The target was a DUF4242 domain-containing protein from Desulfuromonas, or possibly one domain of it. Its site was formed mainly by helices and loops, with a hydrophobic patch set among mostly acidic side chains.

Target sequence: MLASGWLSFKQDNVEDDMPTFVVERDLEGAGWLSAEQLEGIAHRACEIVDAMDHQVTWVESYVTENKFYCVYVAPDVAAVQEHAMRGELPISRVAEVFKKFGPEVDNA

Starting nanobody sequence: QVQLQESGGGLVQAGGSLRLSCAASGHSLRRYATGWFRQAPGKEREFVGAIDQFDDSTSYADSVKDRFTISRDNAKNTVYLEMNNLKPEDTAVYYCAAIEKVAPELDSEEVYDYWGQGTQVTVSS

Predicted complex (target, then binder):
């Protein structure tokens, strides 16, 4: 019986996960946002994810002086754009991530 | 671009209450911090209060702090200025203003990019 093979195959095929997107959002003065303001933005983003039945996953965001770089996992760019439209925080650029690399090999 | 229109002004007796509305079109006010300013006859325009778009925190001029309240109704795309215990010195044209960018001081009129036409409030003794 291949019961353990079934479980191993399922684990090994996590690489078939939905695409990842990096989304840029222009907001002049973004670097001045307080922790409370960022919490407000985060709560709204999460409410929209819930309203979309988790078709989109918001992974994390990086705040720079005048721009957000947001990481999403979604089935396609249209789902990312729908999330942005509902949040009324427009996207200036969106890019699908094809490869990820860096100094660490295993993040446990 | 956002377009703003104030309404709800009028004549009210001292001690009374009035609610002003700042209705927006073109863009959602959720994208903007909104400020209220007023200009009395013969005076410079002064800050009344503001609400930010991210956590809805509010700030007020000392002269109105315990009497005025700002709130936002995103479904109606409207910001309100609720004025209680009105005094003759509150007589002015009231303006709403909006800014999309993050600014450290919302009490400075020069940071706001969009302005309404104003609504007259007159408080009689």
């Amino acid at each position: 019986m291949l019961a353990s093979g079934w479980l191993s195959f399922k684990q090994d095929n996590v690489e078939d996960d939905m695409p990842t997107f990096v989304v840029e959002r222009d907001l002049e003065g973004a670097g001045w946002l307080s922790a409370e303001q960022l919490e407000g933005i985060a709560h709204r983003a999460c409410e929209i994810v819930d309203a979309m039945d988790h078709q989109v996953t918001w992974v994390e965001s990086y705040v720079t002086e005048n721009k957000f770089y947001c990481v999403y996992v979604a089935p396609d760019v249209a789902a990312v754009q729908e999330h942005a439209m509902r949040g009324e925080l427009p996207i200036s650029r969106v890019a699908e991530v094809f490869k990820k690399f860096g100094p660490e090999v295993d993040n446990a | 671009q956002v377009q703003l229109q104030e309404s709800g002004g009028g004549l009210v007796q001292a001690g009374g209450s009035l609610r002003l509305s700042c209705a927006a079109s073109g863009h959602s006010l959720r994208r903007y911090a909104t400020g209220w300013f007023r200009q009395a006859p013969g005076k410079e325009r002064e800050f009344v209060g503001a609400i930010d778009q991210f956590d809805d925190s509010t700030s007020y001029a000392d002269s109105v702090k315990d009497r005025f309240t700002i709130s936002r109704d995103n479904a109606k795309n409207t910001v309100y200025l609720e004025m209680n215990n009105l005094k003759p010195e509150d007589t002015a044209v009231y303006y709403c203003a909006a800014i999309e960018k993050v600014a450290p001081e919302l009490d400075s009129e020069e940071v706001y990019d969009y302005w309404g036409q104003g609504t007259q409030v007159t408080v009689s003794s």

All structures here were modeled, so every effect on binding is a prediction rather than a measurement. Numbering is sequential along each chain and follows no antibody scheme.

In the starting design, F54 of the binder's CDR2 lay against target L27, L33, Q37 and I41. Nearby, D52 hydrogen-bonded to target Q37, and D55 rested on E36 and Q37. In CDR3, V102 touched target L27, G29, W32 and L33 and made a backbone-to-backbone hydrogen bond with E28, which also formed a salt bridge with binder K101. In CDR1, S28 and R31 met target E88, while R30 sat against the like-charged target R44.

The first candidate combined D52N and D55N in CDR2 and was expected to leave affinity about the same. N52 only grazed target Q37, losing the hydrogen bond, while N55 bonded to the backbone of target E36. Binder R30 gained a salt bridge with target E88, and binder P104 met target W32. These gains may have offset the loss, and the starting design remained the current lead.

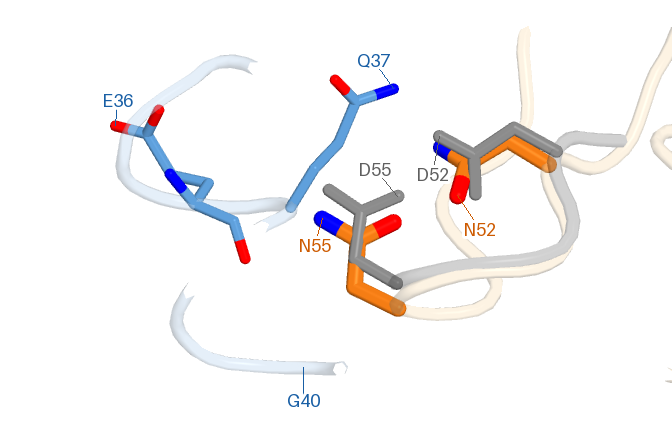
D52N and D55N are shown near target E36, Q37 and G40, with old side chains gray, new ones orange and target residues blue. Dashes in these pictures mark polar contacts in a single prediction; the discussion ignores those that don't recur across predictions.

In CDR1, S28M with R30V was expected to reduce affinity. The pair removed the charge facing target R44, but also the hydroxyl that bonded to target E88. The complex could not be modeled reliably, leaving each edit's share unknown.

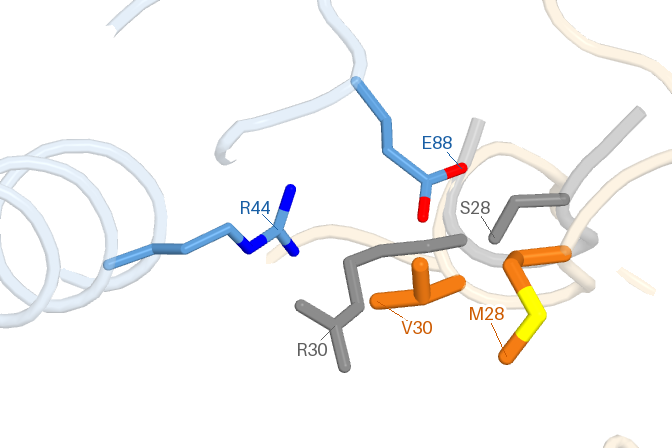
S28M and R30V are shown with target R44 and E88.

Lower affinity was also expected from R30L with V102H. The new contacts were uncertain. A bulkier, more polar histidine may have fitted poorly where valine had met target L27, W32 and L33, though its effect could not be separated from the leucine's.

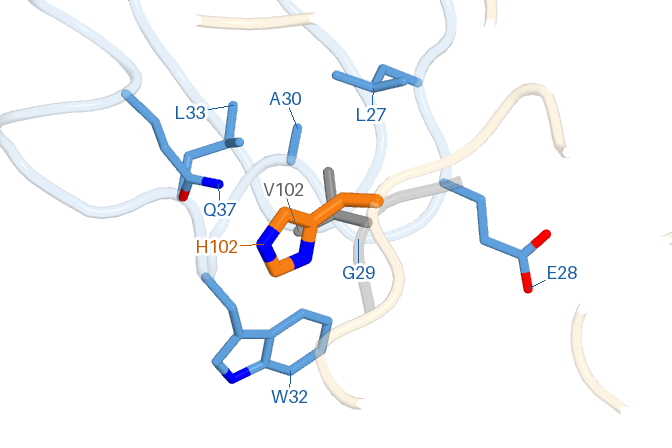
V102H is shown among target L27, E28, W32 and L33.

D55E alone was expected to reduce affinity. Aspartate had lain against target E36 and Q37, and glutamate extended the same negative charge by one carbon. No dependable binding geometry emerged to explain the result.

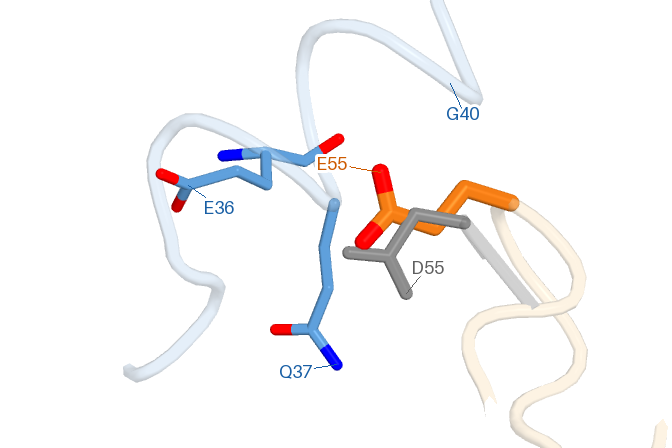
D55E is shown beside target E36, Q37 and G40.

The CDR3 edit V102I was likewise expected to reduce affinity. Isoleucine kept the branched, hydrophobic character of the valine that had touched target L27, W32 and L33. With the binder's placement unresolved, the cost had no clear structural cause.

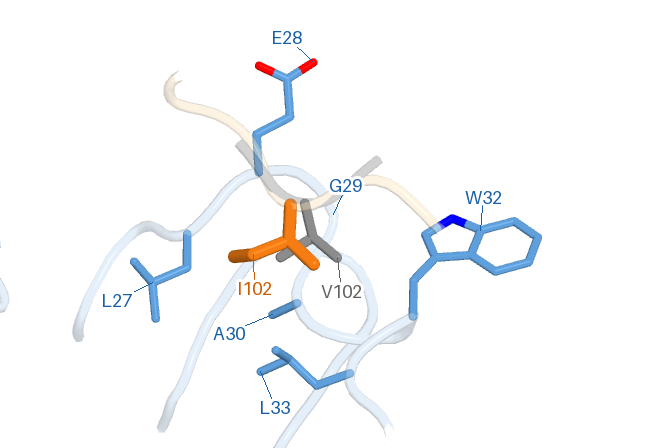
V102I is shown with target L27, G29, W32 and L33.

Farther along CDR3, P104R was expected to make little difference to affinity. Proline had made no consistent contact, whereas arginine lay against target W32. Binder V102 lost its own contact with that tryptophan, suggesting an even trade, and the edit was not kept.

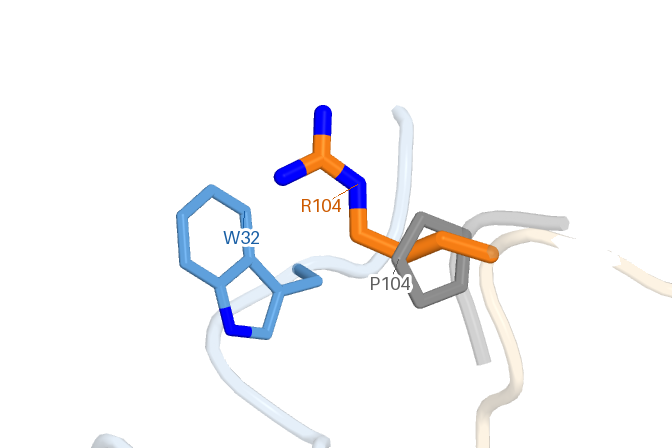
P104R is shown next to target W32.

Pairing R30H with D55Y was expected to reduce affinity. Rings replaced the arginine beside target R44 and the aspartate beside target E36 and Q37. Either might have been awkward to accommodate, but the model was too uncertain to tell.

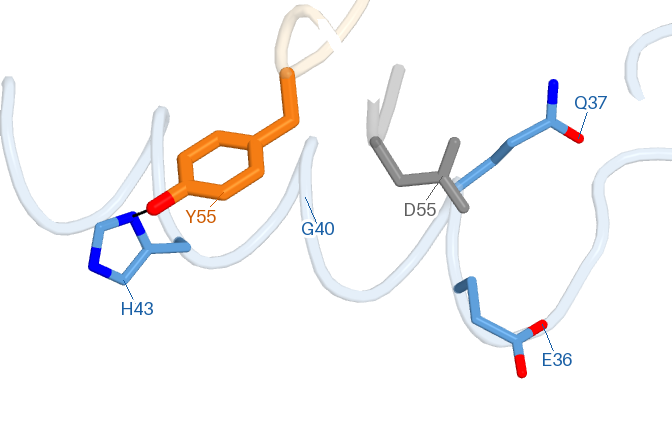
D55Y is shown near target E36, Q37, G40 and H43.

For S28V with E100I, the expectation was again reduced affinity. Valine could not reproduce the serine's side-chain hydrogen bond to target E88, while the glutamate in CDR3 had only brushed target L27. Neither new side chain could be placed with confidence.

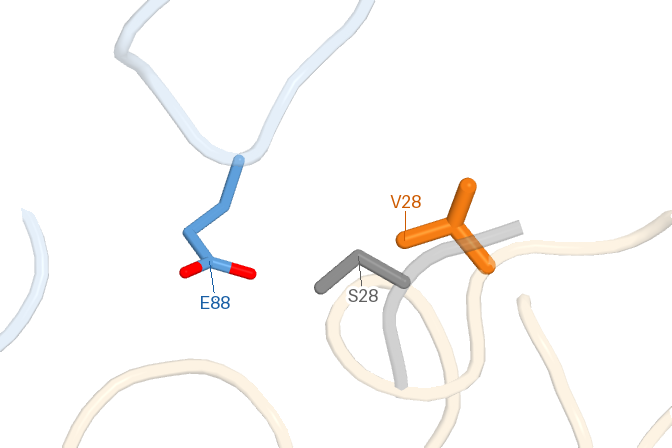
S28V is shown beside target E88.

The candidate carrying R30T and D55S was expected to leave affinity roughly unchanged. T30 exchanged the contact with target R44 for a hydrogen bond to E88. S55 still touched target E36 but left Q37, against which binder D52 now packed. Removing like-charge pairings thus brought no evident net benefit, and the starting design was still the current lead.

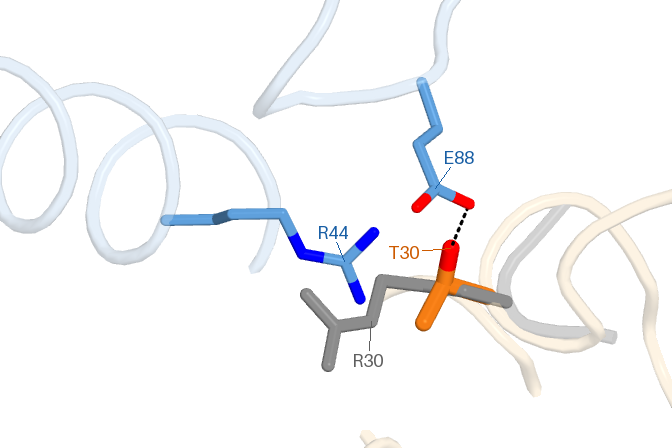
R30T is shown with target R44 and E88.

D52Q together with V102I was expected to enhance affinity, and this candidate became the current lead. Q52 preserved the hydrogen bond to target Q37, and I102 preserved valine's packing and backbone bond. The gains lay elsewhere: the backbone of binder Q53 bonded to target Q37, binder R30 formed a salt bridge with target E88, and binder R31 bonded to that glutamate's backbone. Since V102I alone had been unfavorable, the longer, neutral glutamine probably made the difference, by itself or by helping the isoleucine settle in.

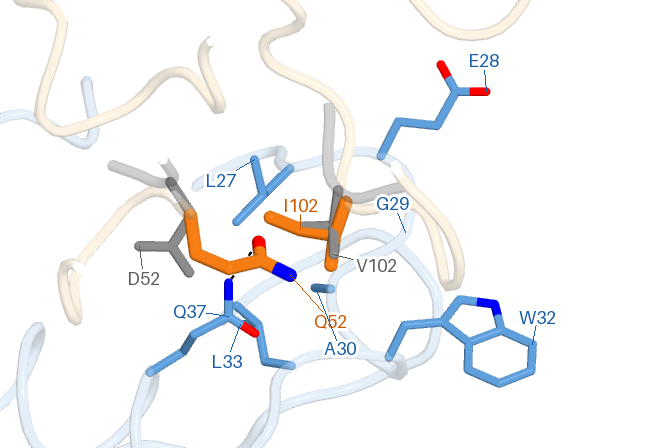
D52Q and V102I are shown with target L27, E28, W32, L33 and Q37.

On this background, Q53N with P104Y was expected to reduce affinity sharply. In the current lead, Q53 bonded through its backbone to target Q37, and P104 rested on target W32. The candidate had no reliable binding mode. Altered loop shapes were one possible cause, particularly with the loss of proline's backbone restraint.

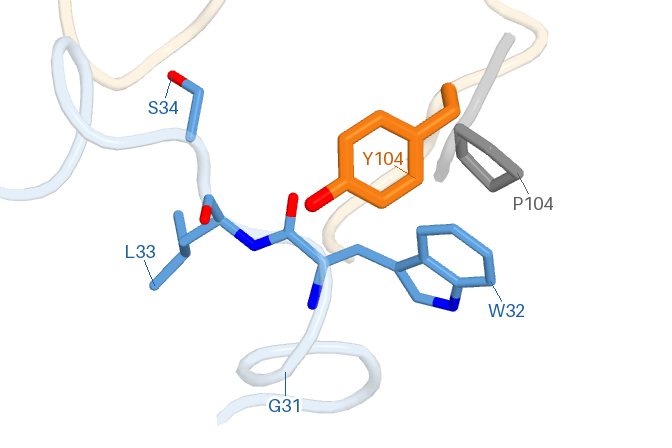
P104Y is overlaid on the earlier design's pose, near target G31, W32, L33 and S34.

A large drop in affinity was also expected from S28D with F54W. Aspartate put a negative charge where serine had skimmed target E88. Tryptophan enlarged a ring already surrounded by target L27, L33, Q37, I41 and L89. Repulsion and crowding were both plausible, but there was no trustworthy arrangement in which to distinguish them.

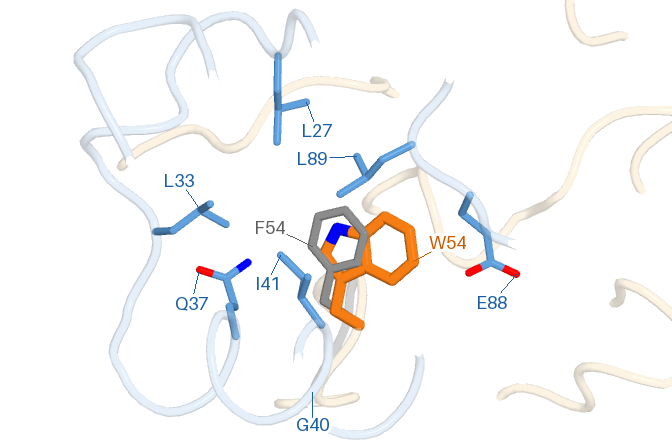
F54W is laid onto the earlier design's pose among target L27, L33, Q37, I41 and L89.

D55E combined with E100F was expected to enhance affinity, and both edits were carried forward. Where E100 had hardly reached target L27, F100 packed against L27, L89 and P90. E55 kept the contacts with target E36 and Q37, binder F54 reached target E88, and binder R30 moved away from target R44. Covering nonpolar surface with an aromatic ring seemed the likelier source of the gain, given the earlier result for D55E, although E100F was never tried alone.

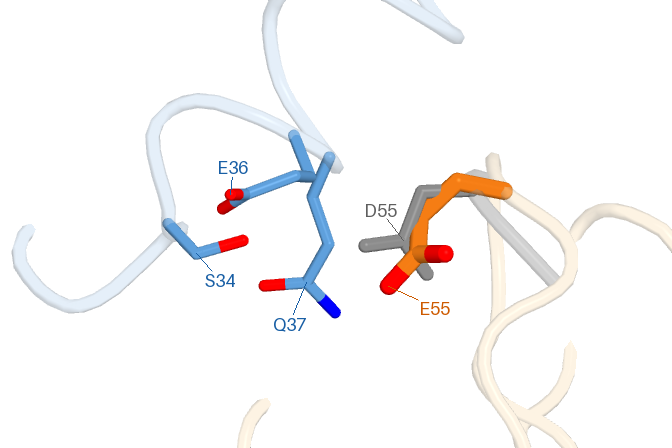
D55E is shown beside target S34, E36 and Q37.

R30N with F100L was expected to reduce affinity relative to the current lead. N30 still touched target E88, but lost the salt bridge to it and a hydrogen bond to the backbone of target G40. L100 gave up target L89 and P90 and scarcely met L27, suggesting that leucine lacked the ring's reach. Binder F54 also lost contact with target E88. Either edit could have been responsible.

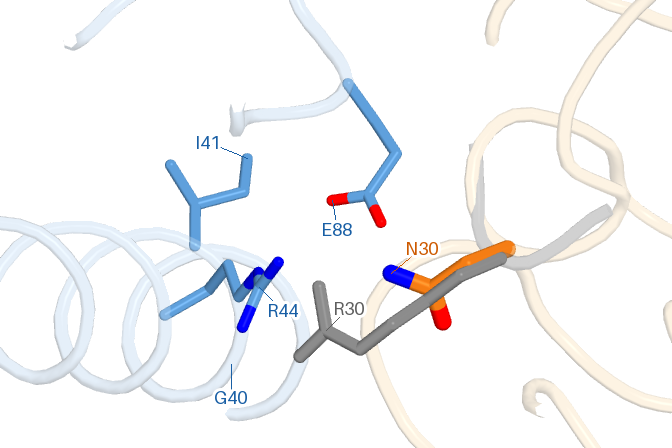
R30N is shown with target G40, I41, R44 and E88.

The single edit F54I was expected to reduce affinity greatly. Phenylalanine had spanned target L27, L33, Q37, I41, E88 and L89, and with isoleucine the binder could no longer be positioned convincingly. Hydrophobicity alone was apparently insufficient without the ring's size and flat shape.

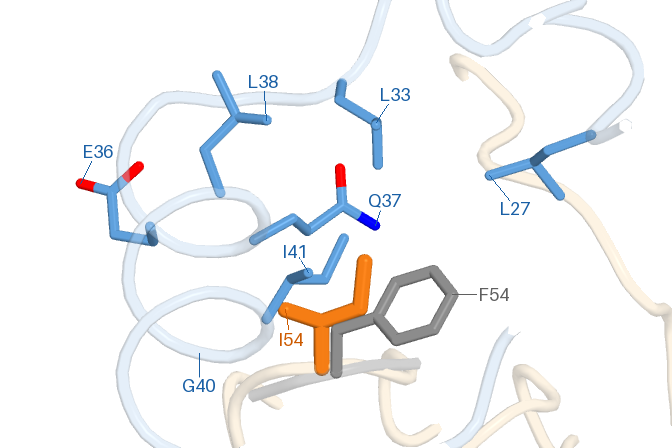
F54I is superimposed on the earlier design's pose, near target L27, L33, Q37 and I41.

F54A, too, carried an expectation of much lower affinity. Its contacts could not be established, but a methyl group would presumably leave most of the patch around target L27, L33 and I41 uncovered. The current lead kept its phenylalanine.

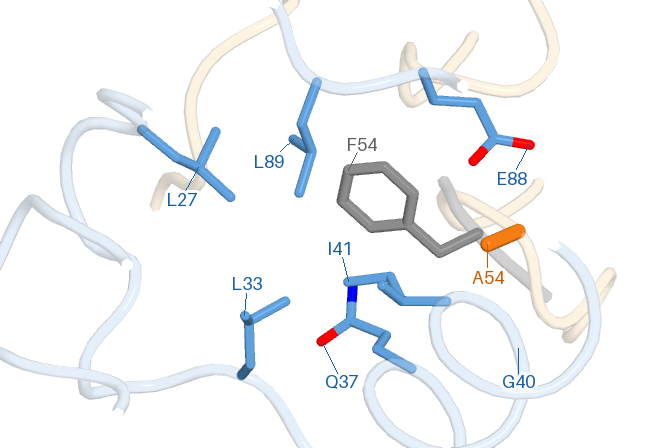
F54A is laid onto the earlier design's pose among target L27, L33, I41 and L89.

Back in CDR1, R31N was expected to enhance affinity and was kept. Arginine had leaned on target E88 and bonded to its backbone, whereas asparagine bonded to the backbones of both G87 and E88. Binder S28 also gained backbone and side-chain hydrogen bonds to target E88. In exchange, binder R30 lost its salt bridge and returned toward target R44, and binder F54 left E88. The short amide may have let CDR1 fit this target loop well enough to outweigh those losses.

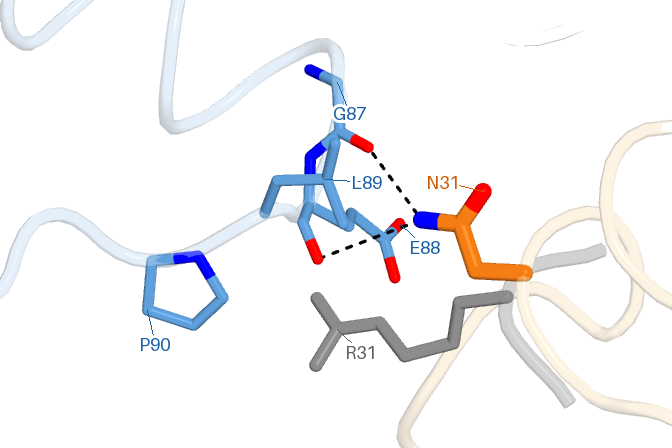
R31N is shown beside target G87, E88, L89 and P90.

That candidate was the best overall, carrying R31N, D52Q, D55E, E100F and V102I. Together these edits were expected to enhance affinity greatly over the start, and the interface was modeled with confidence.

Final nanobody sequence: QVQLQESGGGLVQAGGSLRLSCAASGHSLRNYATGWFRQAPGKEREFVGAIQQFEDSTSYADSVKDRFTISRDNAKNTVYLEMNNLKPEDTAVYYCAAIFKIAPELDSEEVYDYWGQGTQVTVSS

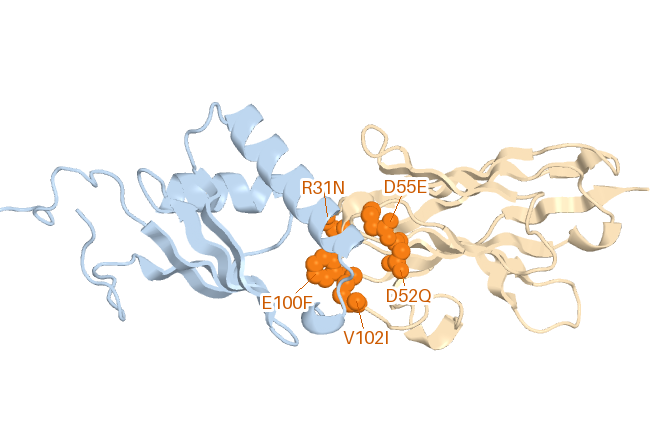
The whole final complex is shown with the target pale blue, the binder pale orange and side chains that differ from the start as orange spheres.

The predictions favored a binder that covered the hydrophobic patch around target L27 from both CDR2 and CDR3. That meant phenylalanine at binder position 54 against target L33 and I41, another at 100 reaching target L89, and a branched aliphatic residue at 102 beside target W32, with isoleucine favored only alongside Q52. Around this core they favored neutral amides, with binder Q52 bonding to target Q37 and binder N31 to the backbone of target G87 and E88. The best design also retained binder S28 at target E88, and held target E28 through the K101 salt bridge and the backbone of I102.

The predictions argued most clearly against replacing binder F54 with a smaller aliphatic residue. On the weaker evidence of paired edits, they also discouraged tryptophan at 54, histidine at 102, leucine at 100, Q53N with P104Y, and hydrophobic or acidic residues at 28. Removing like charges at binder positions 30 and 55 brought no predicted gain in the combinations tried, so close packing and well-placed hydrogen bonds appeared to matter more.